# Shaping a minibinder against a Eubacteriales methyltransferase

A tyrosine on a loop of this Eubacteriales methyltransferase offers a binder both an aromatic ring to lie against and a hydroxyl to hydrogen-bond. Here a 93-residue minibinder covers the surrounding site. All structures and changes in binding described below are computed, not measured.

Target sequence: MIMSDKIEIKLYVPTIDAKYDVLIPKNKRIYVVIDLLVRAINEFSGGYYKPKDLPNLYDKNSAKQIDYNLKVMESTIKNGTELILL

Starting binder: DNEEEIERLTEQLLNLIRGAAEDYYSEDREEEDLQLQAKVIQKVARELREAMKEAGYSEEEQEEAVKEAFKEVEKKVPEAVEELKERLEKAKQ

The predicted pose of the binder on its target:
Amino acid sequence: MIMSDKIEIKLYVPTIDAKYDVLIPKNKRIYVVIDLLVRAINEFSGGYYKPKDLPNLYDKNSAKQIDYNLKVMESTIKNGTELILL
Amino acid sequence: DNEEEIERLTEQLLNLIRGAAEDYYSEDREEEDLQLQAKVIQKVARELREAMKEAGYSEEEQEEAVKEAFKEVEKKVPEAVEELKERLEKAKQ
């Protein structure tokens, strides 16, 4: 698969106190990206991470929630952006 | 504080419904994404109702707020909103 549409972010997941460097697609809306992250973290954690509802994504530095409806490329997220999934 | 949260959730709900209408006509649309979008709309609608409940709004006022968000988009793009409503019914299952 072609990897040209991905960016790398630094993700903190407070509920399991885990940090990840992950690739996310630029051309998908944030709610799709959150779903992808939940699935990946569930796998990385051996099934331990199972949020009841779709979590929110926050910019670590600004503490602002990133709008579910934006595409990644329309948001402030860039390579190396630090995010919180809660 | 409660009224600010209600306003934010209302805007979020409206923008999600608008995004669903936009994506319905997109050549890049993927069925899995559209179905997930419906589930997210249900989540935000539920959160709006809860915020209104905590602020003292009746169940009727809660339902009307959600309906009004759909109605605003339906005026412009009725076919897309009809499809979204079908996906919302499927998401309940």

Binder helix 1 meets target R29 and N69, while helix 2 runs across target Y31 and the loop tyrosine, Y68. Each variant makes substitutions in the current lead, initially the starting binder.

## Helix 1 and the target loops

G19P + Q12H is predicted to weaken binding greatly. Binder Q12 originally grazes target Q65 and Y68, and G19 grazes target R29 and N69. The variant cannot be placed reliably. Proline may distort helix 1, though its effect is not isolated.

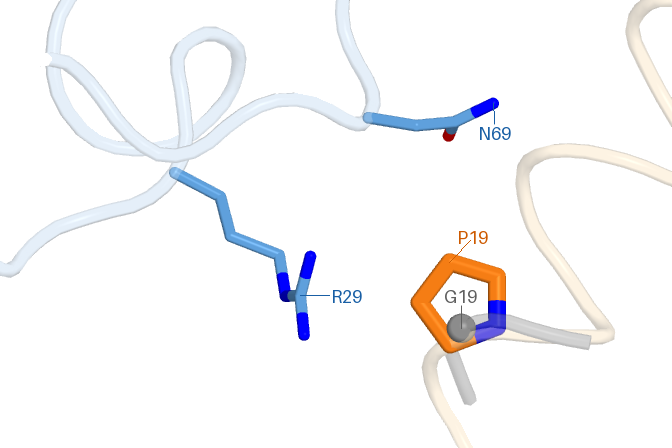
G19P is shown with the old side chain gray, the new one orange, and target R29 and N69 blue. In every panel, a dashed line is a polar contact in that particular model; the description keeps to bonds found in a majority of the models.

With Q12M, the binder is expected to hold about as tightly as the current lead. Methionine rests against target Y68, which glutamine only brushes, but this brings no clear benefit and is not kept.

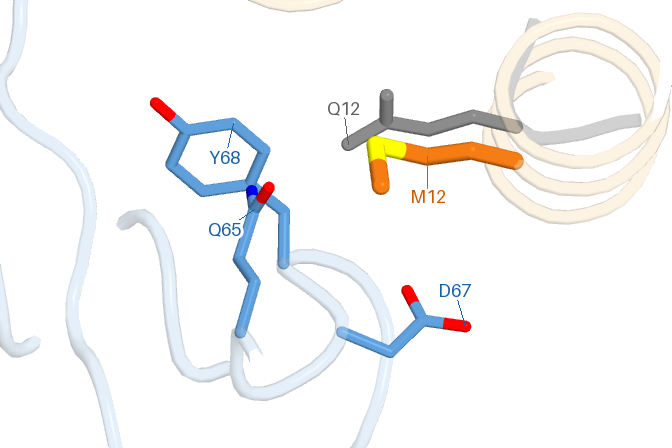
Q12M beside target Q65, D67 and Y68.

For L16I + D23K, the computed verdict is strongly unfavorable. In the lead, L16 lies against target N69 and D23 forms a salt bridge with target R29. No dependable arrangement emerges for the variant. Lysine may repel the arginine, and branched isoleucine may fit differently from leucine.

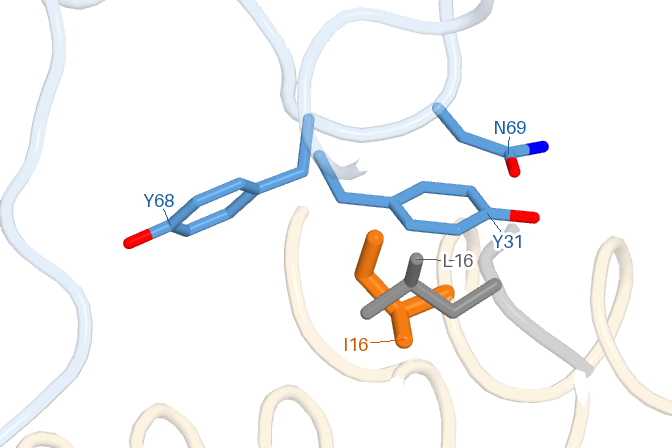
L16I beside target Y31, Y68 and N69.

## Both helices and the connecting loop

If V40S + R46A is made, the binder is predicted to bind worse. On helix 2, serine still touches target Y31 and Y68 but offers less nonpolar surface than valine, while alanine gives up the salt bridge to target D53. Binder V44 also leaves target Y68. Either substitution could be responsible.

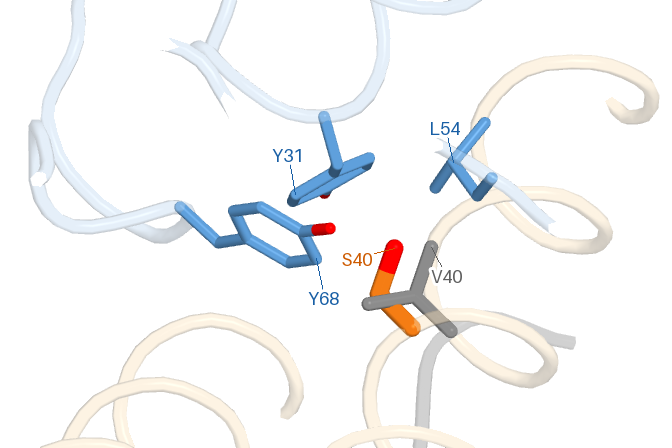
V40S beside target Y31, L54 and Y68.

Introduced alone, D33L is a large setback for modelled binding. The helix 2 aspartate pairs with target K28 and touches target V32, whereas the leucine variant has no trustworthy placement. A nonpolar side chain apparently cannot replace the charge here.

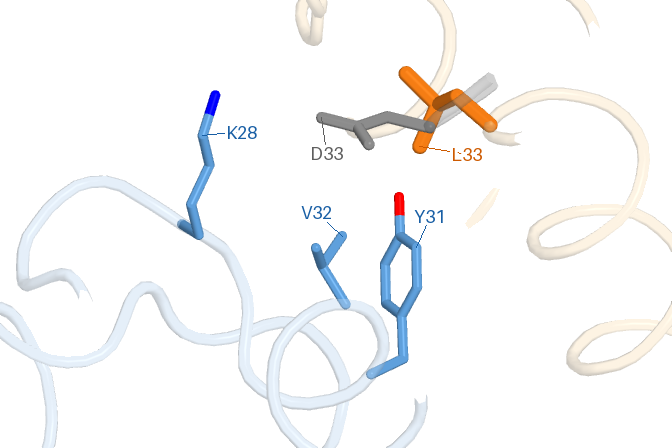
D33L beside target K28, Y31 and V32.

The L16S + D23Y variant is predicted to bind far less strongly than the current lead. It removes both the leucine against target N69 and the acid paired with target R29. Its position on the target is uncertain, and the two losses cannot be separated.

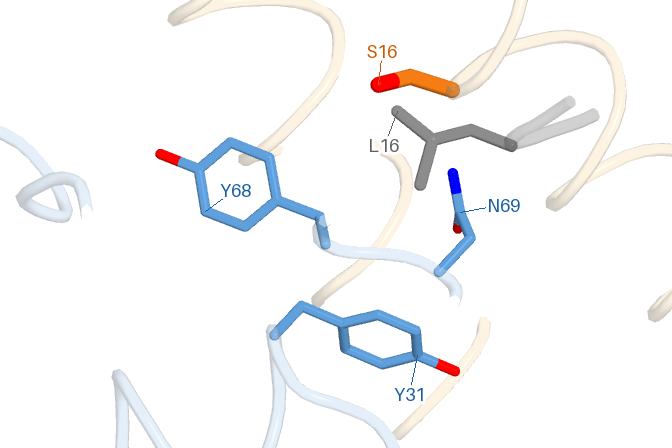
L16S beside target Y31, Y68 and N69.

E30D + Q37M weakens predicted binding. The shorter acid in the binder's loop keeps its salt bridge to target K28. On helix 2, methionine still lies against target Y31 but lacks glutamine's hydrogen bond to it, a plausible but unproven cause.

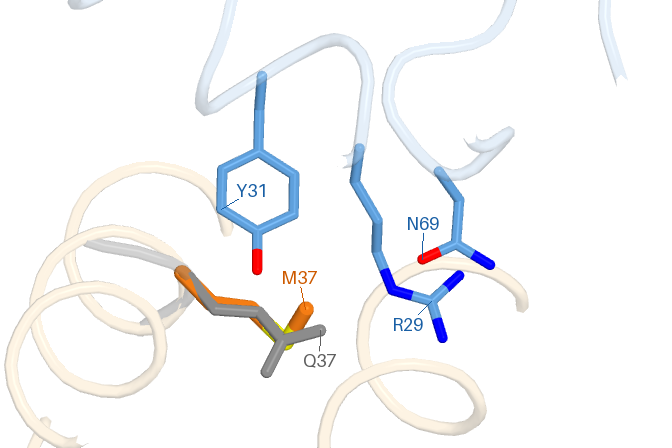
Q37M beside target R29, Y31 and N69.

With D23E + K43E, the binder is expected to hold much more loosely, and no reliable complex emerges. The acid facing target R29 grows longer. Binder K43, which touches target D53 and L54 and hydrogen-bonds to target Y68, reverses its charge and may now repel that aspartate.

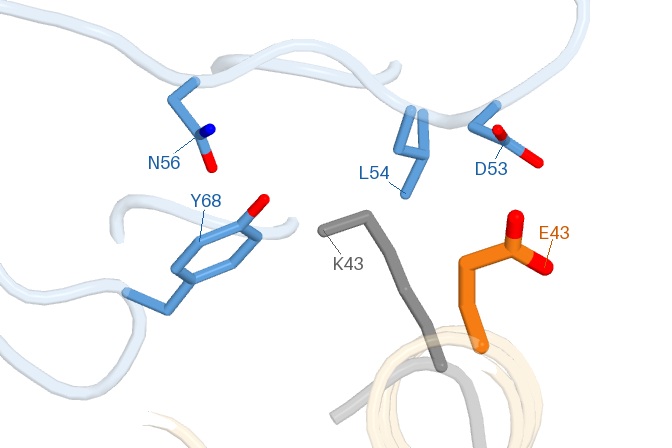
K43E beside target D53, L54, N56 and Y68.

For Q12H alone, the computed verdict is unfavorable. Like glutamine, histidine only skims target Y68, but binder K43 and V44 lose their contacts with that tyrosine. A substitution on one helix thus seems able to unsettle the other.

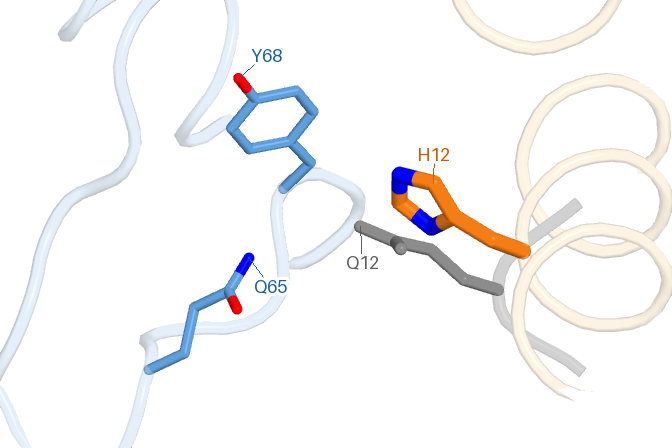
Q12H beside target Q65 and Y68.

If D23G + Q37R is made, predicted binding is far worse, with no convincing placement. Glycine removes the acid paired with target R29, and arginine replaces the glutamine bonded to target Y31. Both make the binder more positive, which probably suits target K28 and R29 poorly.

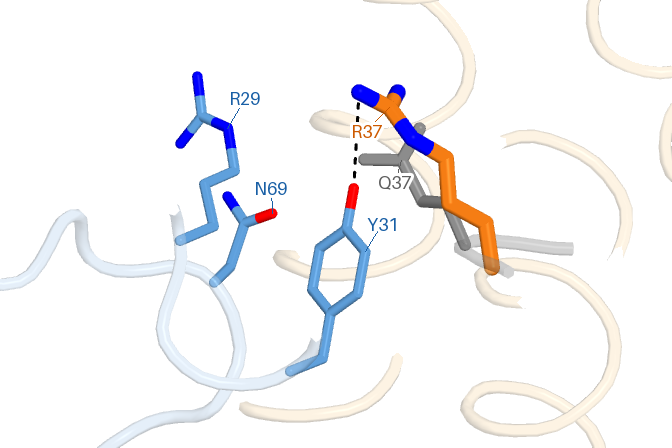
Q37R beside target R29, Y31 and N69.

Introduced alone, D33E is a large improvement in modelled binding and becomes the current lead. Glutamate preserves the salt bridge to target K28 and the contact with target V32, and also lies against the lysine. Binder E30 loses its own bridge to that lysine. Together with D33L, this suggests that the position needs an acid and benefits from longer reach.

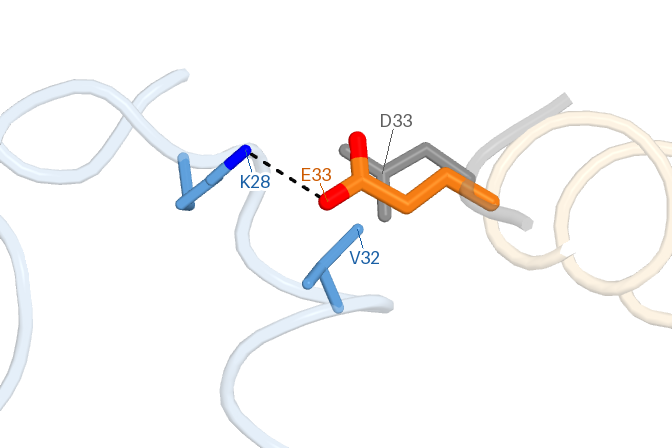
D33E beside target K28 and V32.

## Around the two target tyrosines

The L16G variant is predicted to bind less strongly than the current lead. Leucine contacts target Y31 and N69, whereas glycine scarcely reaches the latter. The backbone hydrogen bond with target N69 shifts from binder N15 to Q12, and binder V44 leaves target Y68. Lost bulk and a more flexible helix could both contribute.

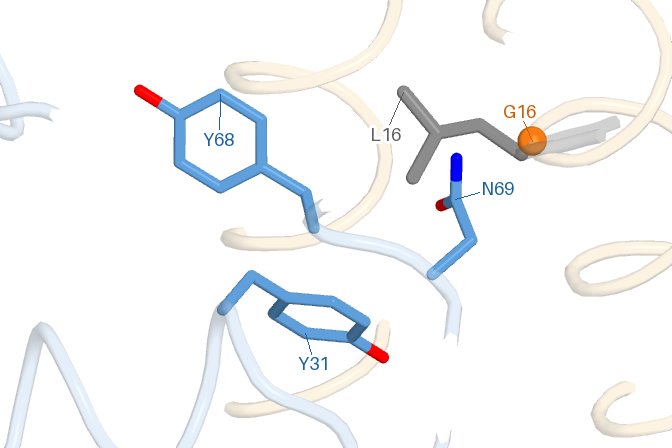
L16G beside target Y31, Y68 and N69.

K43E + R46F weakens predicted binding. The hydrogen bond to target Y68 and the salt bridge to target D53 disappear, and neither new side chain finds a lasting partner. A new bridge from binder D28 to target K28 evidently does not compensate.

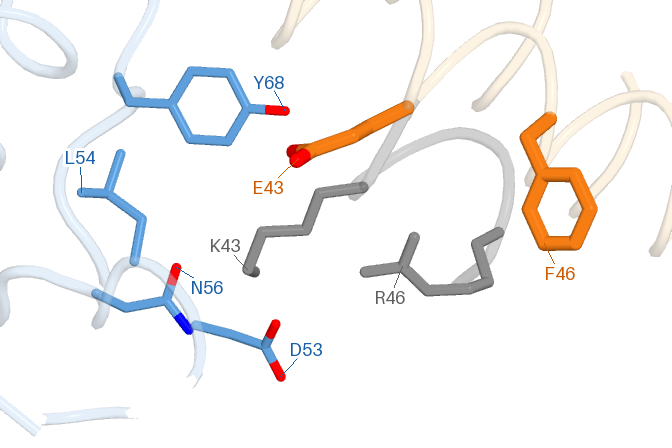
K43E + R46F beside target D53, L54, N56 and Y68.

With L16F + V40P, the binder is expected to hold much more loosely. Both original residues touch target Y31, with L16 also reaching target N69 and V40 target Y68. The variant's placement is unresolved, but phenylalanine may crowd the site and proline may bend helix 2.

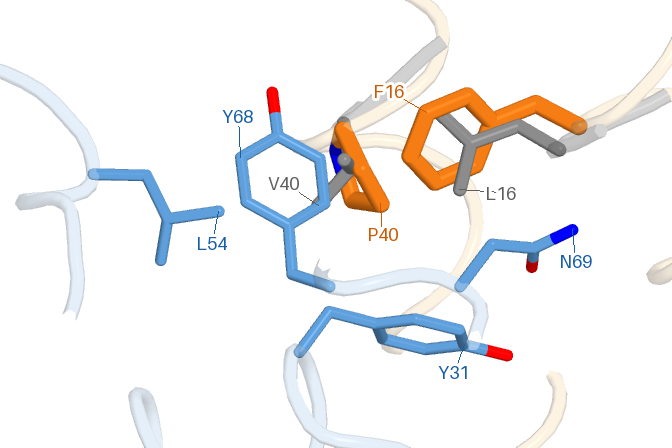
L16F + V40P beside target Y31, L54, Y68 and N69.

For E30D + L36E, the computed verdict is strongly unfavorable, with no dependable complex. In the lead, E30 hardly meets target K28, while L36 on helix 2 rests against target Y31 and D35. Placing an acid beside that aspartate seems the likelier problem, although L36E is not tested alone.

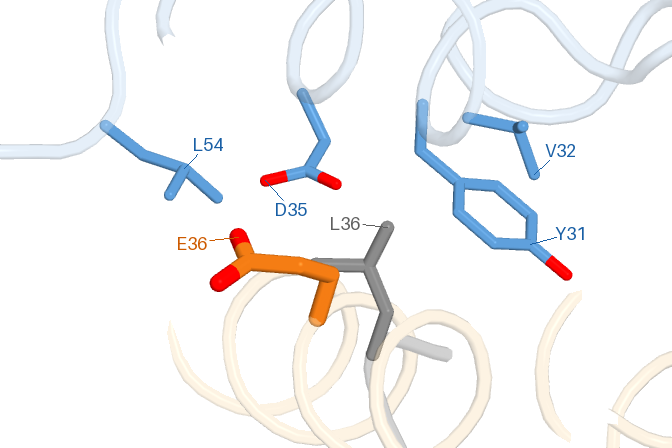
L36E beside target Y31, V32, D35 and L54.

## Helix 1 along target Q65 to N69

Introduced together, Q12M + L88I improves modelled binding and joins D33E in the current lead. Methionine settles against target Y68, replacing glutamine's glancing contacts with target Q65, D67 and Y68. Binder position 88, on helix 4, has no persistent target contact before or after. Because Q12M alone is neutral in the starting binder, the contacts do not settle which substitution matters.

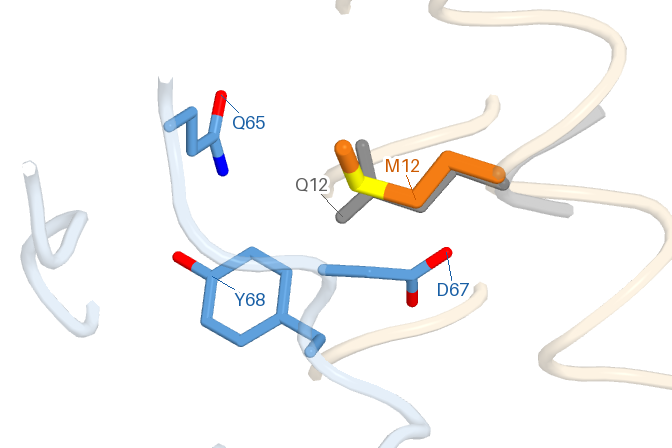
Q12M beside target Q65, D67 and Y68.

Made in this background, L16G is predicted to bind far less strongly than the current lead. Leucine here contacts target Y31, Y68 and N69. Glycine only brushes the last two, and binder K43 loses its hydrogen bond to target Y68. The larger penalty may reflect the leucine's broader contact in this lead.

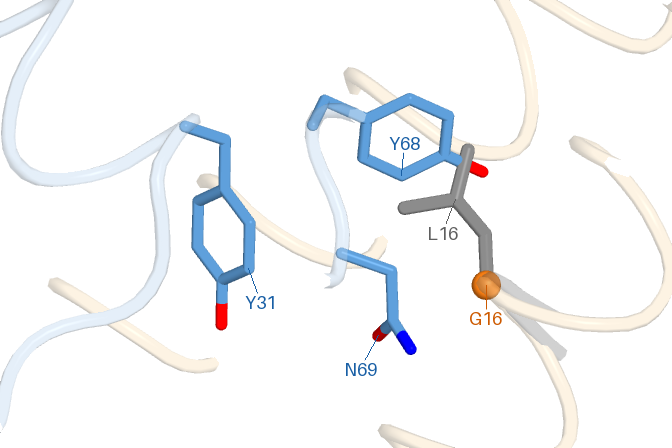
L16G beside target Y31, Y68 and N69.

N15H leaves predicted binding essentially unchanged and is not kept. Histidine reproduces asparagine's hydrogen bond to target D67, and the backbone hydrogen bond with target N69 persists, which probably explains the tolerance.

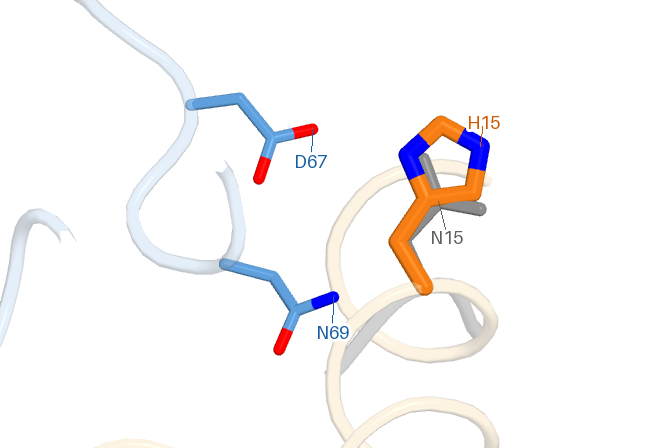
N15H beside target D67 and N69.

## The whole interface

The best design carries Q12M + D33E + L88I. It is predicted to bind far better than the starting binder, and its interface is modelled with confidence.

Final binder: DNEEEIERLTEMLLNLIRGAAEDYYSEDREEEELQLQAKVIQKVARELREAMKEAGYSEEEQEEAVKEAFKEVEKKVPEAVEELKERIEKAKQ

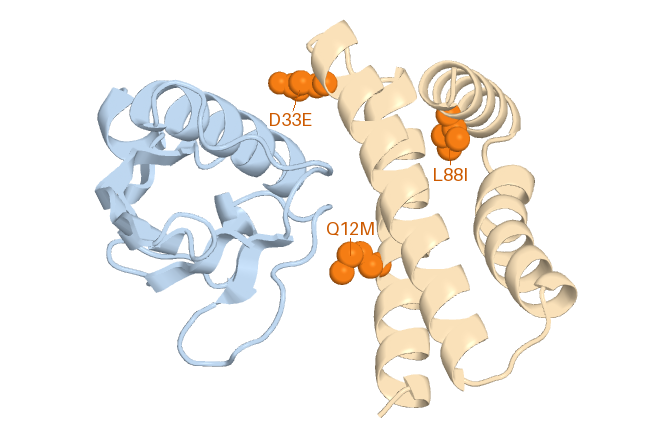
The final complex, with the target pale blue, the binder pale orange, and side chains that differ from the start as orange spheres.

The predictions favor a nonpolar center, with binder L16, L36, V40 and V44 covering target Y31 and Y68. Leucine 16 has the most direct support, and methionine is accommodated nearby at position 12. Hydrogen bonds border this patch: binder Q37 to target Y31, binder K43 to target Y68, and asparagine or histidine at binder position 15 to target D67.

Around that center, they favor complementary charges. Glutamate at binder position 33, facing target K28, gives the clearest single gain. Binder E22 and D23 pair with target R29, and binder K43 and R46 face target D53, although none of these is tested alone.

The predictions disfavor glycine at binder position 16, histidine at 12 and leucine at 33. On the less direct evidence of paired substitutions, they also argue against proline in either contact helix, acids at 36 or 43, and giving up the acid at 23 or the glutamine at 37.